Engineer: The target is an MPN domain-containing protein from Gammaproteobacteria.

Target sequence: MNTAISLIPASAPDAPPALTPYAQRTIRRAVNLLDKHLRQPGVIFTSAASVRDWLRLQLSPLEREVFMVLFLNNQHQLLAHETLFTGGVRHTEVHPREVLCAAMRHNAAAVVLAHNHPSGDAEPSQADRLITTRLVNTLALVDIRVLDHFVVGHRDILSFAERGWL

Starting minibinder: DDDDDEASERLARLEAEFAELAEEFIDSGSGSSGRRGRYMAVRLLALQQLVRSYARAVSDPRLRRFFLELLAELLQIMQDFIRELLRRLR

Here is the predicted structure of the unmutated complex.
Amino acid sequence: MNTAISLIPASAPDAPPALTPYAQRTIRRAVNLLDKHLRQPGVIFTSAASVRDWLRLQLSPLEREVFMVLFLNNQHQLLAHETLFTGGVRHTEVHPREVLCAAMRHNAAAVVLAHNHPSGDAEPSQADRLITTRLVNTLALVDIRVLDHFVVGHRDILSFAERGWL
Amino acid sequence: DDDDDEASERLARLEAEFAELAEEFIDSGSGSSGRRGRYMAVRLLALQQLVRSYARAVSDPRLRRFFLELLAELLQIMQDFIRELLRRLR
Repeated sequence: MNTAISLIPASAPDAPPALTPYAQRTIRRAVNLLDKHLRQPGVIFTSAASVRDWLRLQLSPLEREVFMVLFLNNQHQLLAHETLFTGGVRHTEVHPREVLCAAMRHNAAAVVLAHNHPSGDAEPSQADRLITTRLVNTLALVDIRVLDHFVVGHRDILSFAERGWL
Repeated sequence: DDDDDEASERLARLEAEFAELAEEFIDSGSGSSGRRGRYMAVRLLALQQLVRSYARAVSDPRLRRFFLELLAELLQIMQDFIRELLRRLR
């Protein structure tokens, strides 16, 4: 069971109507196949639209702030993703050392950063900007490039790169 | 050739219908109890767009057919779900 990719929030007080068992199985099959397909050799995570849609799938409905890193090889193919930060803890507690260690474990050449704002507003905070700069500087020391940082609201997604901040 | 065009047009119509239903629900201004349904609608829309994007990018015709069939199944399921969400608002 892939708990990192769940379209239906678990055990929510105001849960939407239940999907039928058939619908749930069909959706799980689709999510699993997409995840497997994205990891195949020769699949390039090069379209910003594809990254945005995948991040919406993962992050947009979360009620807690989550910091996620996508680890990529030299061809920008997805190697892995990790949630390195969850809950109501602020971004000032994202430690560049932990991101660096994870990037090295996955043998990443590049990363994409992402987090959500449960408020729905995709505008980054000052703390978001500061941690992004620190990660860029830290990872550059070992030749790992930060390609972008996405901030995911309810539907809107802001890209640091599109804004010229990366 | 004509069958591929008809299937493609039918799928495009289903996609448009789902998108309209999902946007209607997302924009409905549902109360706090509808917030989780709105989150679900956004995720289903993203899922549909991803499956479509990869179905069109896949060069292997057997795999492409599999993704297109999956997309058609997903669209039916997702439309039924959104219609139920809209019904509960009334």

Analyst: Every structure and binding outcome here is computed, not measured.

Engineer: The first design is I77M. In the binder's third helix, Ile77 rests against the target's Tyr22, Ala23 and Thr26. What does methionine do?

Analyst: The design ranks lower than the start, with no reliable pose to inspect. A branched, fairly rigid side chain may fit this helical surface better than a flexible one.

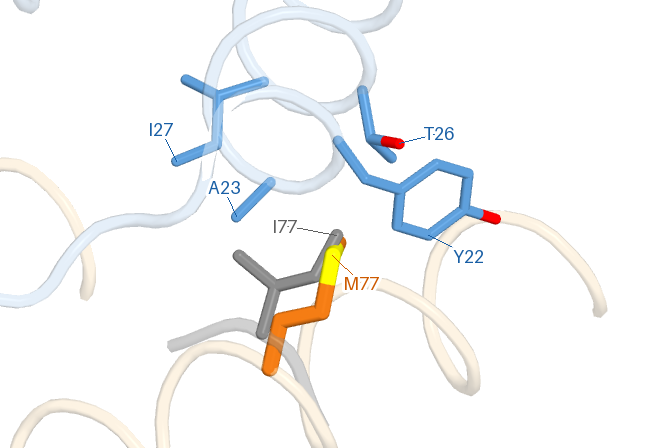
I77M near the target's Tyr22, Ala23 and Thr26, with the old side chain gray, the new one orange and target residues blue. Throughout, dashed lines are the polar contacts of just the one model drawn; some don't hold up in repeat predictions, and the text doesn't count them.

Engineer: What about L47F? Leu47, in the binder's second helix, meets the target's Ile27, Ala30 and Leu57.

Analyst: Computed binding goes down sharply, and the binder's placement becomes uncertain. Phenylalanine is still hydrophobic, so its broad ring is probably too bulky for this spot.

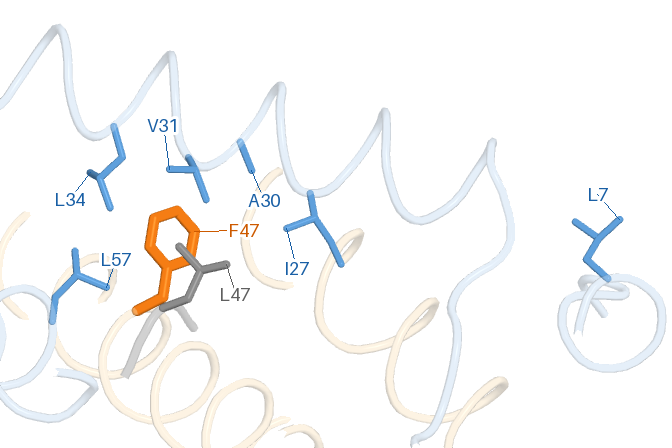
L47F among the target's Ile27, Ala30 and Leu57.

Engineer: Next is S53H, in the second helix, where serine only grazes the target's Ser50.

Analyst: The ranking is about the same, so the start remains the running best. Histidine hydrogen-bonds to the target's Thr46 and Ser50, but the binder's Met40 and Arg43 lose contacts near the target's N-terminus. The gains and losses may cancel.

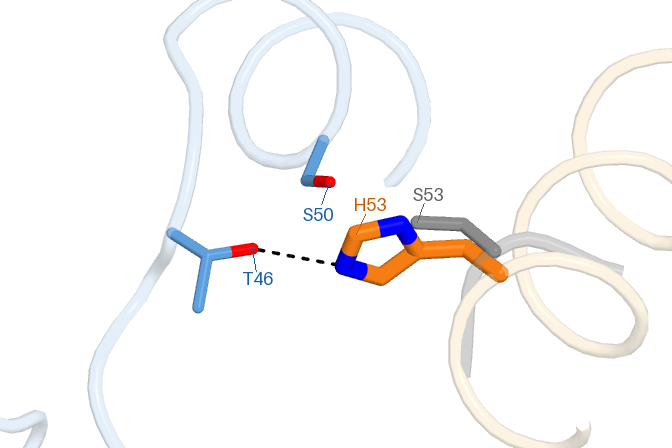
S53H beside the target's Thr46 and Ser50.

Engineer: And V42H? Val42, on the same helix, just reaches the target's His154.

Analyst: Predicted affinity falls steeply, and no dependable pose emerges. So light a contact doesn't explain the drop, though a larger, polar ring might crowd the target.

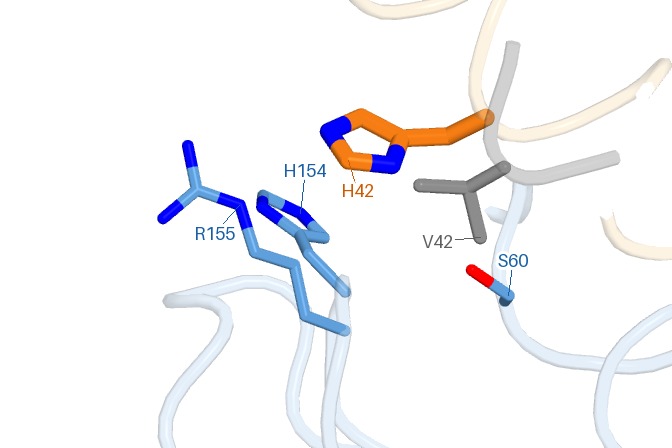
V42H near the target's Ser60, His154 and Arg155.

Engineer: The binder's Val51 lies against the target's Leu34. How does V51F fare?

Analyst: It ranks about level, and valine stays. The ring touches the target's Ala30 as well as Leu34, while the binder's Arg43 loses its hydrogen bond to the target's Leu57 backbone. There seems to be room here, but no net reward for filling it.

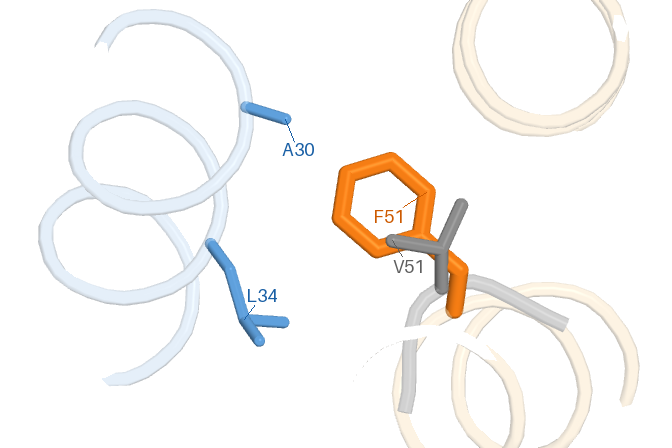
V51F with the target's Ala30 and Leu34.

Engineer: Then M40I. Met40, early in the second helix, contacts Leu7 and Ile8 in the target's N-terminal loop.

Analyst: That design ranks lower and lacks a trustworthy pose. Methionine's long, pliable side chain may reach the loop in a way that isoleucine cannot.

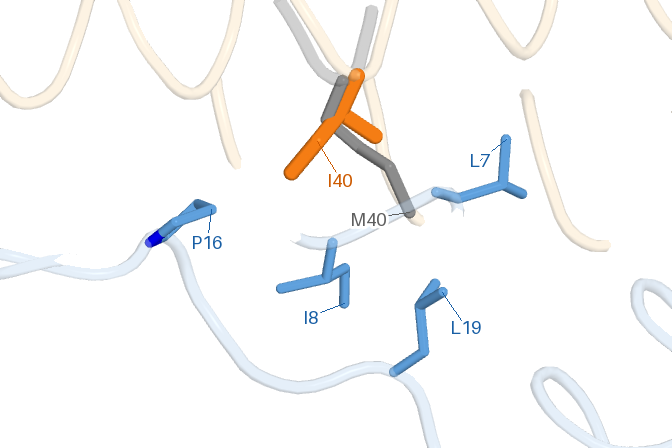
M40I near the target's Leu7 and Ile8.

Engineer: What happens with E84A? Glu84, late in the third helix, leans on the target's Pro17.

Analyst: Computed binding goes up, making this the running best. Alanine keeps the proline contact. Elsewhere, the binder's Glu73 settles against the target's Tyr22, although the binder's Arg36 loses a salt bridge and its Arg43 loses contacts. The cause is unclear, but a small, helix-favoring residue plausibly suits a nonpolar proline better than a charged one does.

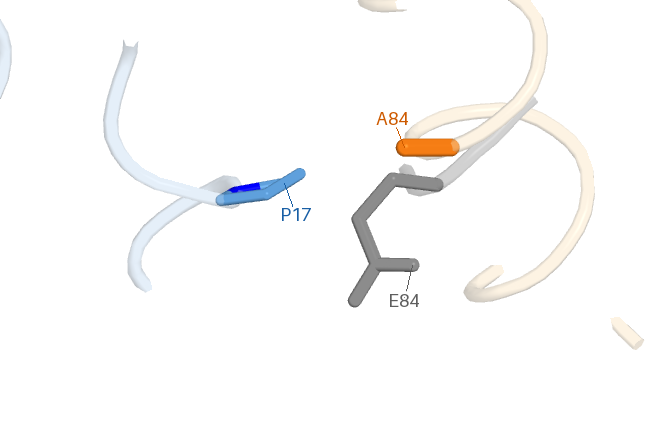
E84A beside the target's Pro17.

Engineer: On top of E84A comes R43Y. The binder's Arg43 now touches the target's Ile5 and hydrogen-bonds to its Ser6.

Analyst: Predicted affinity rises, and the substitution joins the running best. Tyrosine lies against the target's Leu57 and Pro61, and the binder's Val42 and Ala46 gain contact with the target's Arg56. A salt bridge to the target's Arg155 and a hydrogen bond to its His154 disappear. Seating a ring on that nonpolar patch apparently outweighs those losses.

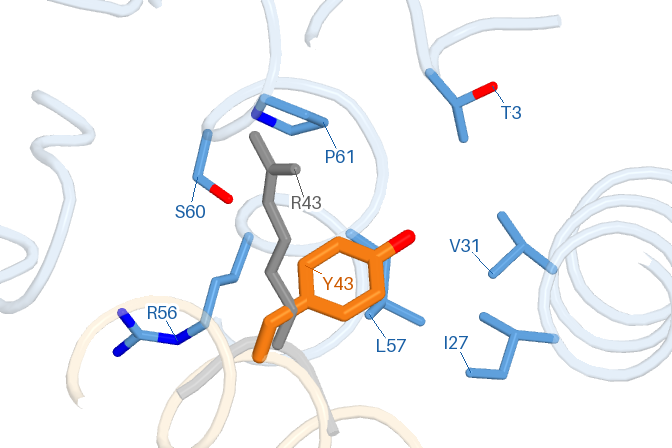
R43Y with the target's Arg56, Leu57 and Pro61.

Engineer: How about L63R? Leu63, near the start of the third helix, sits against the target's His37.

Analyst: It ranks far below the running best. Arginine hardly touches the histidine, so the binder probably trades useful nonpolar packing for a charge with no partner.

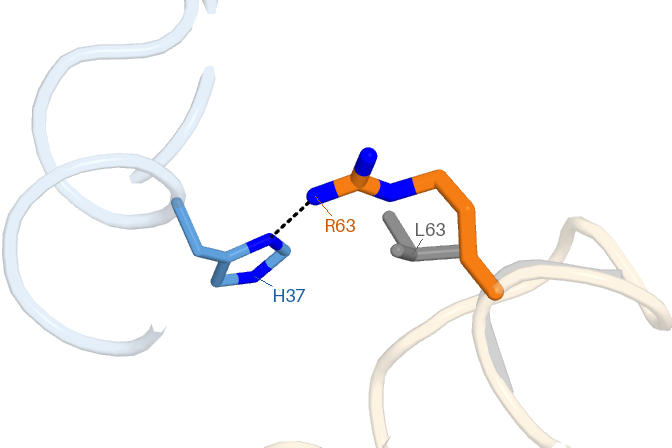
L63R next to the target's His37.

Engineer: Now S53F. The binder's Ser53 makes only glancing contact with the target's Thr46 and Ser50.

Analyst: Computed binding drops a long way. Phenylalanine merely brushes Ser50, and the binder's Glu73 comes away from the target's Thr26. Histidine was tolerated in the starting design, so size alone is an unlikely cause. This polar spot may need a side chain that can hydrogen-bond.

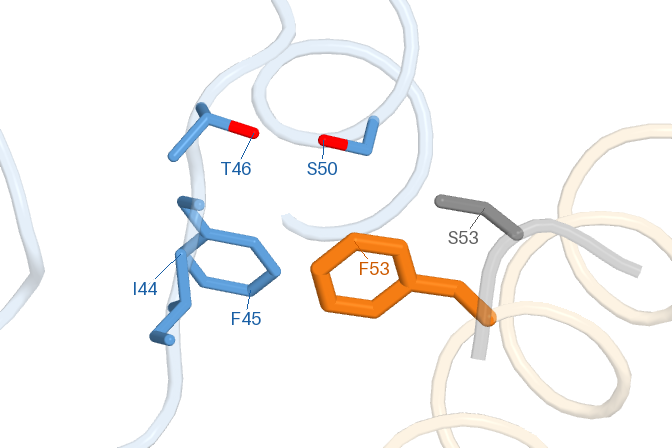
S53F near the target's Thr46 and Ser50.

Engineer: What of A46S? Ala46, midway along the second helix, faces the target's Asp53 and Arg56 and touches both.

Analyst: This design ranks higher and becomes the running best, carrying E84A+R43Y+A46S. Serine preserves the packing and hydrogen-bonds to both charged residues, with no contacts changing elsewhere. Its hydroxyl likely gives them a polar partner while adding little bulk.

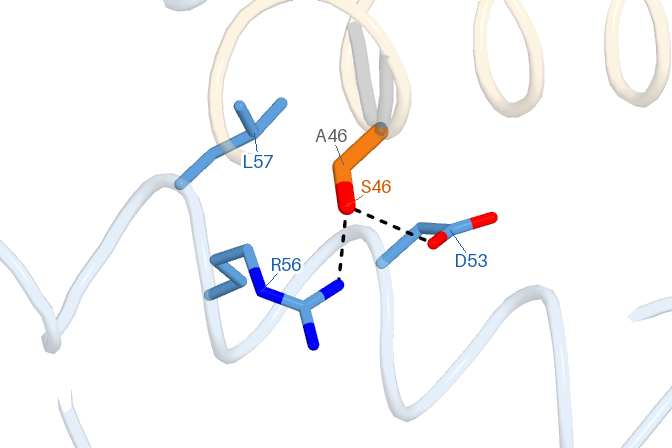
A46S with the target's Asp53 and Arg56.

Engineer: Suppose L63R is made in this background, where the binder's Leu63 still contacts the target's His37.

Analyst: Predicted affinity falls, though less severely than before. Arginine again only skims His37, and the binder's Tyr54 and Glu73 lose some packing. Both results suggest that leucine covers the histidine ring better.

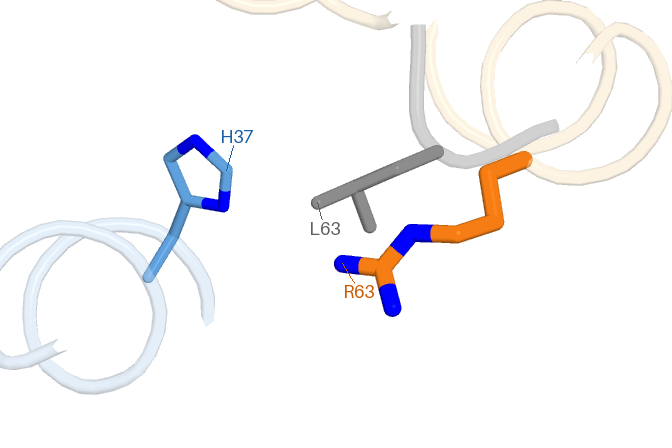
L63R beside the target's His37, in the design containing Ser46.

Engineer: Next, F81Y. Phe81, in the third helix, rests on Leu19 in the target's loop.

Analyst: Computed binding is essentially unchanged, so phenylalanine stays. Tyrosine keeps the Leu19 contact, touches the target's Pro17 and hydrogen-bonds to that proline's backbone. The new bond may only repay the cost of pulling both groups away from water.

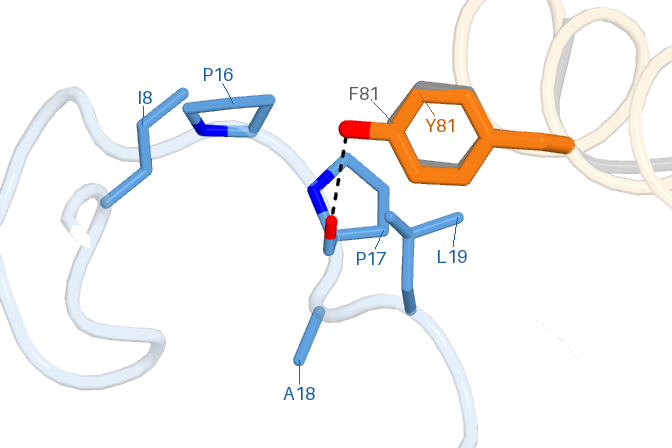
F81Y with the target's Pro17 and Leu19.

Engineer: And M40R? In the running best, Met40 lies against the target's Leu7.

Analyst: The design ranks lower. Arginine loses that contact and only brushes the target's Ile5, Pro16, Pro17 and Leu19, all nonpolar. Taken with the isoleucine result, this suggests the site wants both reach and hydrophobic character.

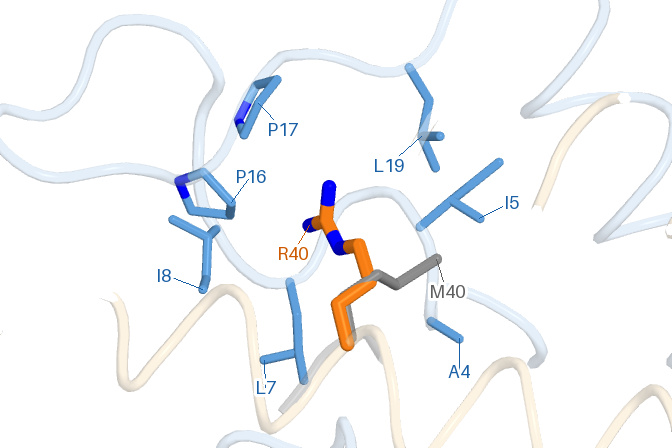
M40R among the target's Ile5, Leu7, Pro16, Pro17 and Leu19.

Engineer: What does S46R do? The binder's Ser46 is nestled against the target's Asp53 and Arg56, hydrogen-bonding to each.

Analyst: Predicted affinity falls a great deal. Those hydrogen bonds vanish, and the new positive charge sits close to Arg56. The binder's Leu50 also loses the target's Ser50 and Trp54. Repulsion and bulk probably both hurt at a site that accepts alanine and prefers serine.

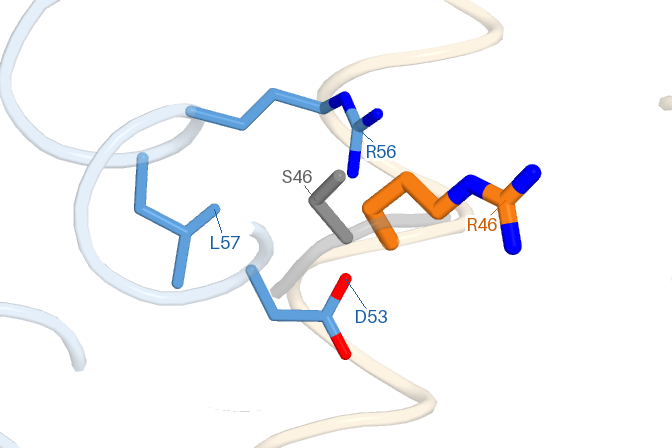
S46R near the target's Asp53 and Arg56.

Engineer: Consider L74F. Leu74, in the middle of the third helix, fits against the target's Thr26, Ile27 and Ala30.

Analyst: Computed binding goes down heavily. Of those partners, phenylalanine retains only Ile27, and the binder's Glu73 loses Thr26 too. Nearby binder residues pick up contacts, but the ring seems too large to sit flush against this helix.

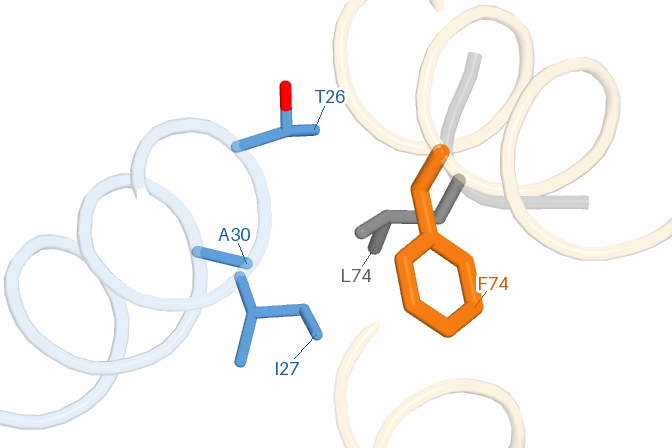
L74F with the target's Thr26, Ile27 and Ala30.

Engineer: How does Y54N compare? Tyr54, in the second helix, spans the target's Leu34, His37, Leu38 and Val43.

Analyst: It ranks below the running best. Asparagine still touches Leu34 and His37 and adds a hydrogen bond to the histidine, but no longer reaches Leu38 or Val43. That bond evidently cannot replace the ring's broad hydrophobic coverage.

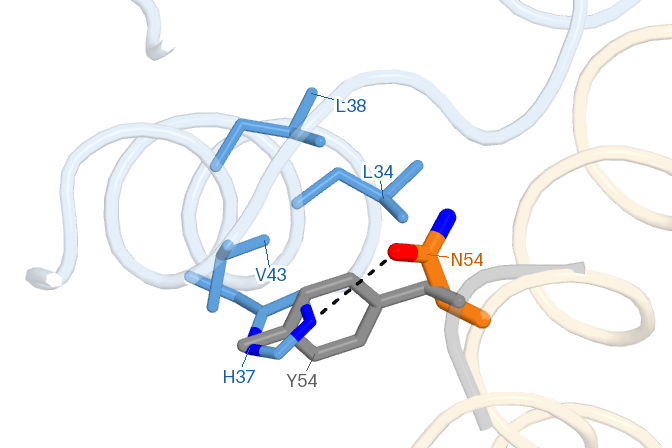
Y54N among the target's Leu34, His37, Leu38 and Val43.

Engineer: And F67Q? Phe67, in the third helix, covers the target's Leu33 and His37.

Analyst: Predicted affinity falls markedly. Glutamine makes only faint contact with Leu33, and the binder's Leu63, Leu74 and Ile77 each lose a contact. The aromatic ring probably helps seat the whole helix.

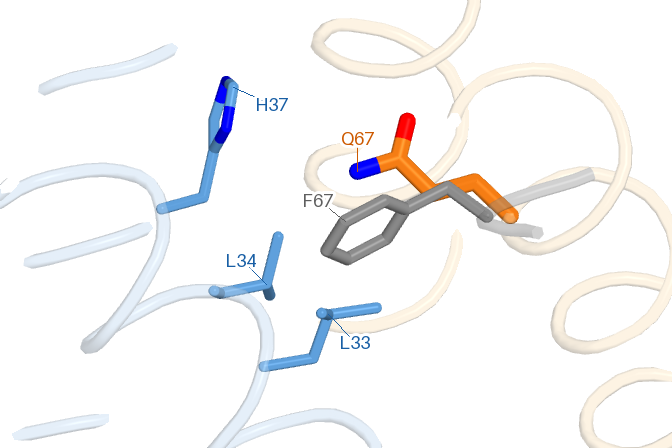
F67Q near the target's Leu33 and His37.

Engineer: Which design is best overall?

Analyst: The one carrying E84A+R43Y+A46S. It ranks far higher than the start, and its interface is predicted with confidence.

Final sequence: DDDDDEASERLARLEAEFAELAEEFIDSGSGSSGRRGRYMAVYLLSLQQLVRSYARAVSDPRLRRFFLELLAELLQIMQDFIRALLRRLR

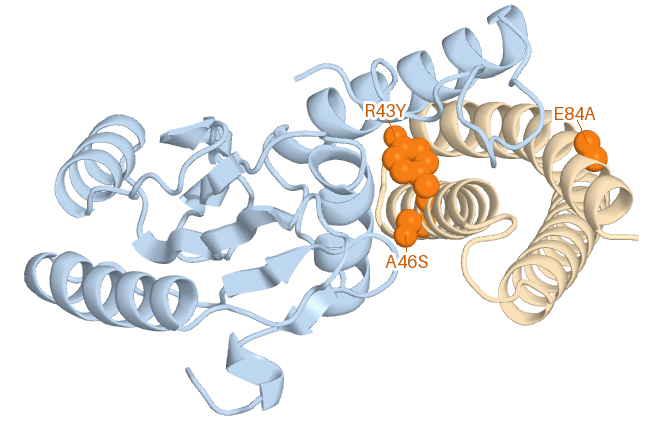
The whole final complex, with the target pale blue, the binder pale orange and the side chains that differ from the start as orange spheres.

Engineer: So what does this target want from a binder?

Analyst: The predictions favor a closely fitted hydrophobic face built from the binder's second and third helices. Its center uses aliphatic side chains, Leu47, Leu74 and Ile77, against the target's helix from Tyr22 to Ala30. The binder's Leu50 and Leu70 extend that face, and its Glu73 forms a salt bridge with the target's Arg29, though none of these was varied. Around the target's Leu33 to Leu38, the predictions favor aromatic rings at binder positions 54 and 67 and leucine at 63.

Toward the edges, they favor tyrosine at binder position 43 for the target's Leu57 and Pro61, and a small hydroxyl at 46 for its Asp53 and Arg56. The target's N-terminal loop is best served by methionine at binder position 40, either phenylalanine or tyrosine at 81, and alanine over glutamate at 84.

They disfavor phenylalanine at binder positions 47, 53 and 74, histidine at 42, methionine at 77, isoleucine at 40, and arginine at 40, 46 or 63. Polar replacements for the rings at 54 and 67 also rank lower. An added hydrogen bond is no guarantee of better predicted binding: it helps at position 46, where the existing packing survives, but brings no net gain at 53, 54 or 81.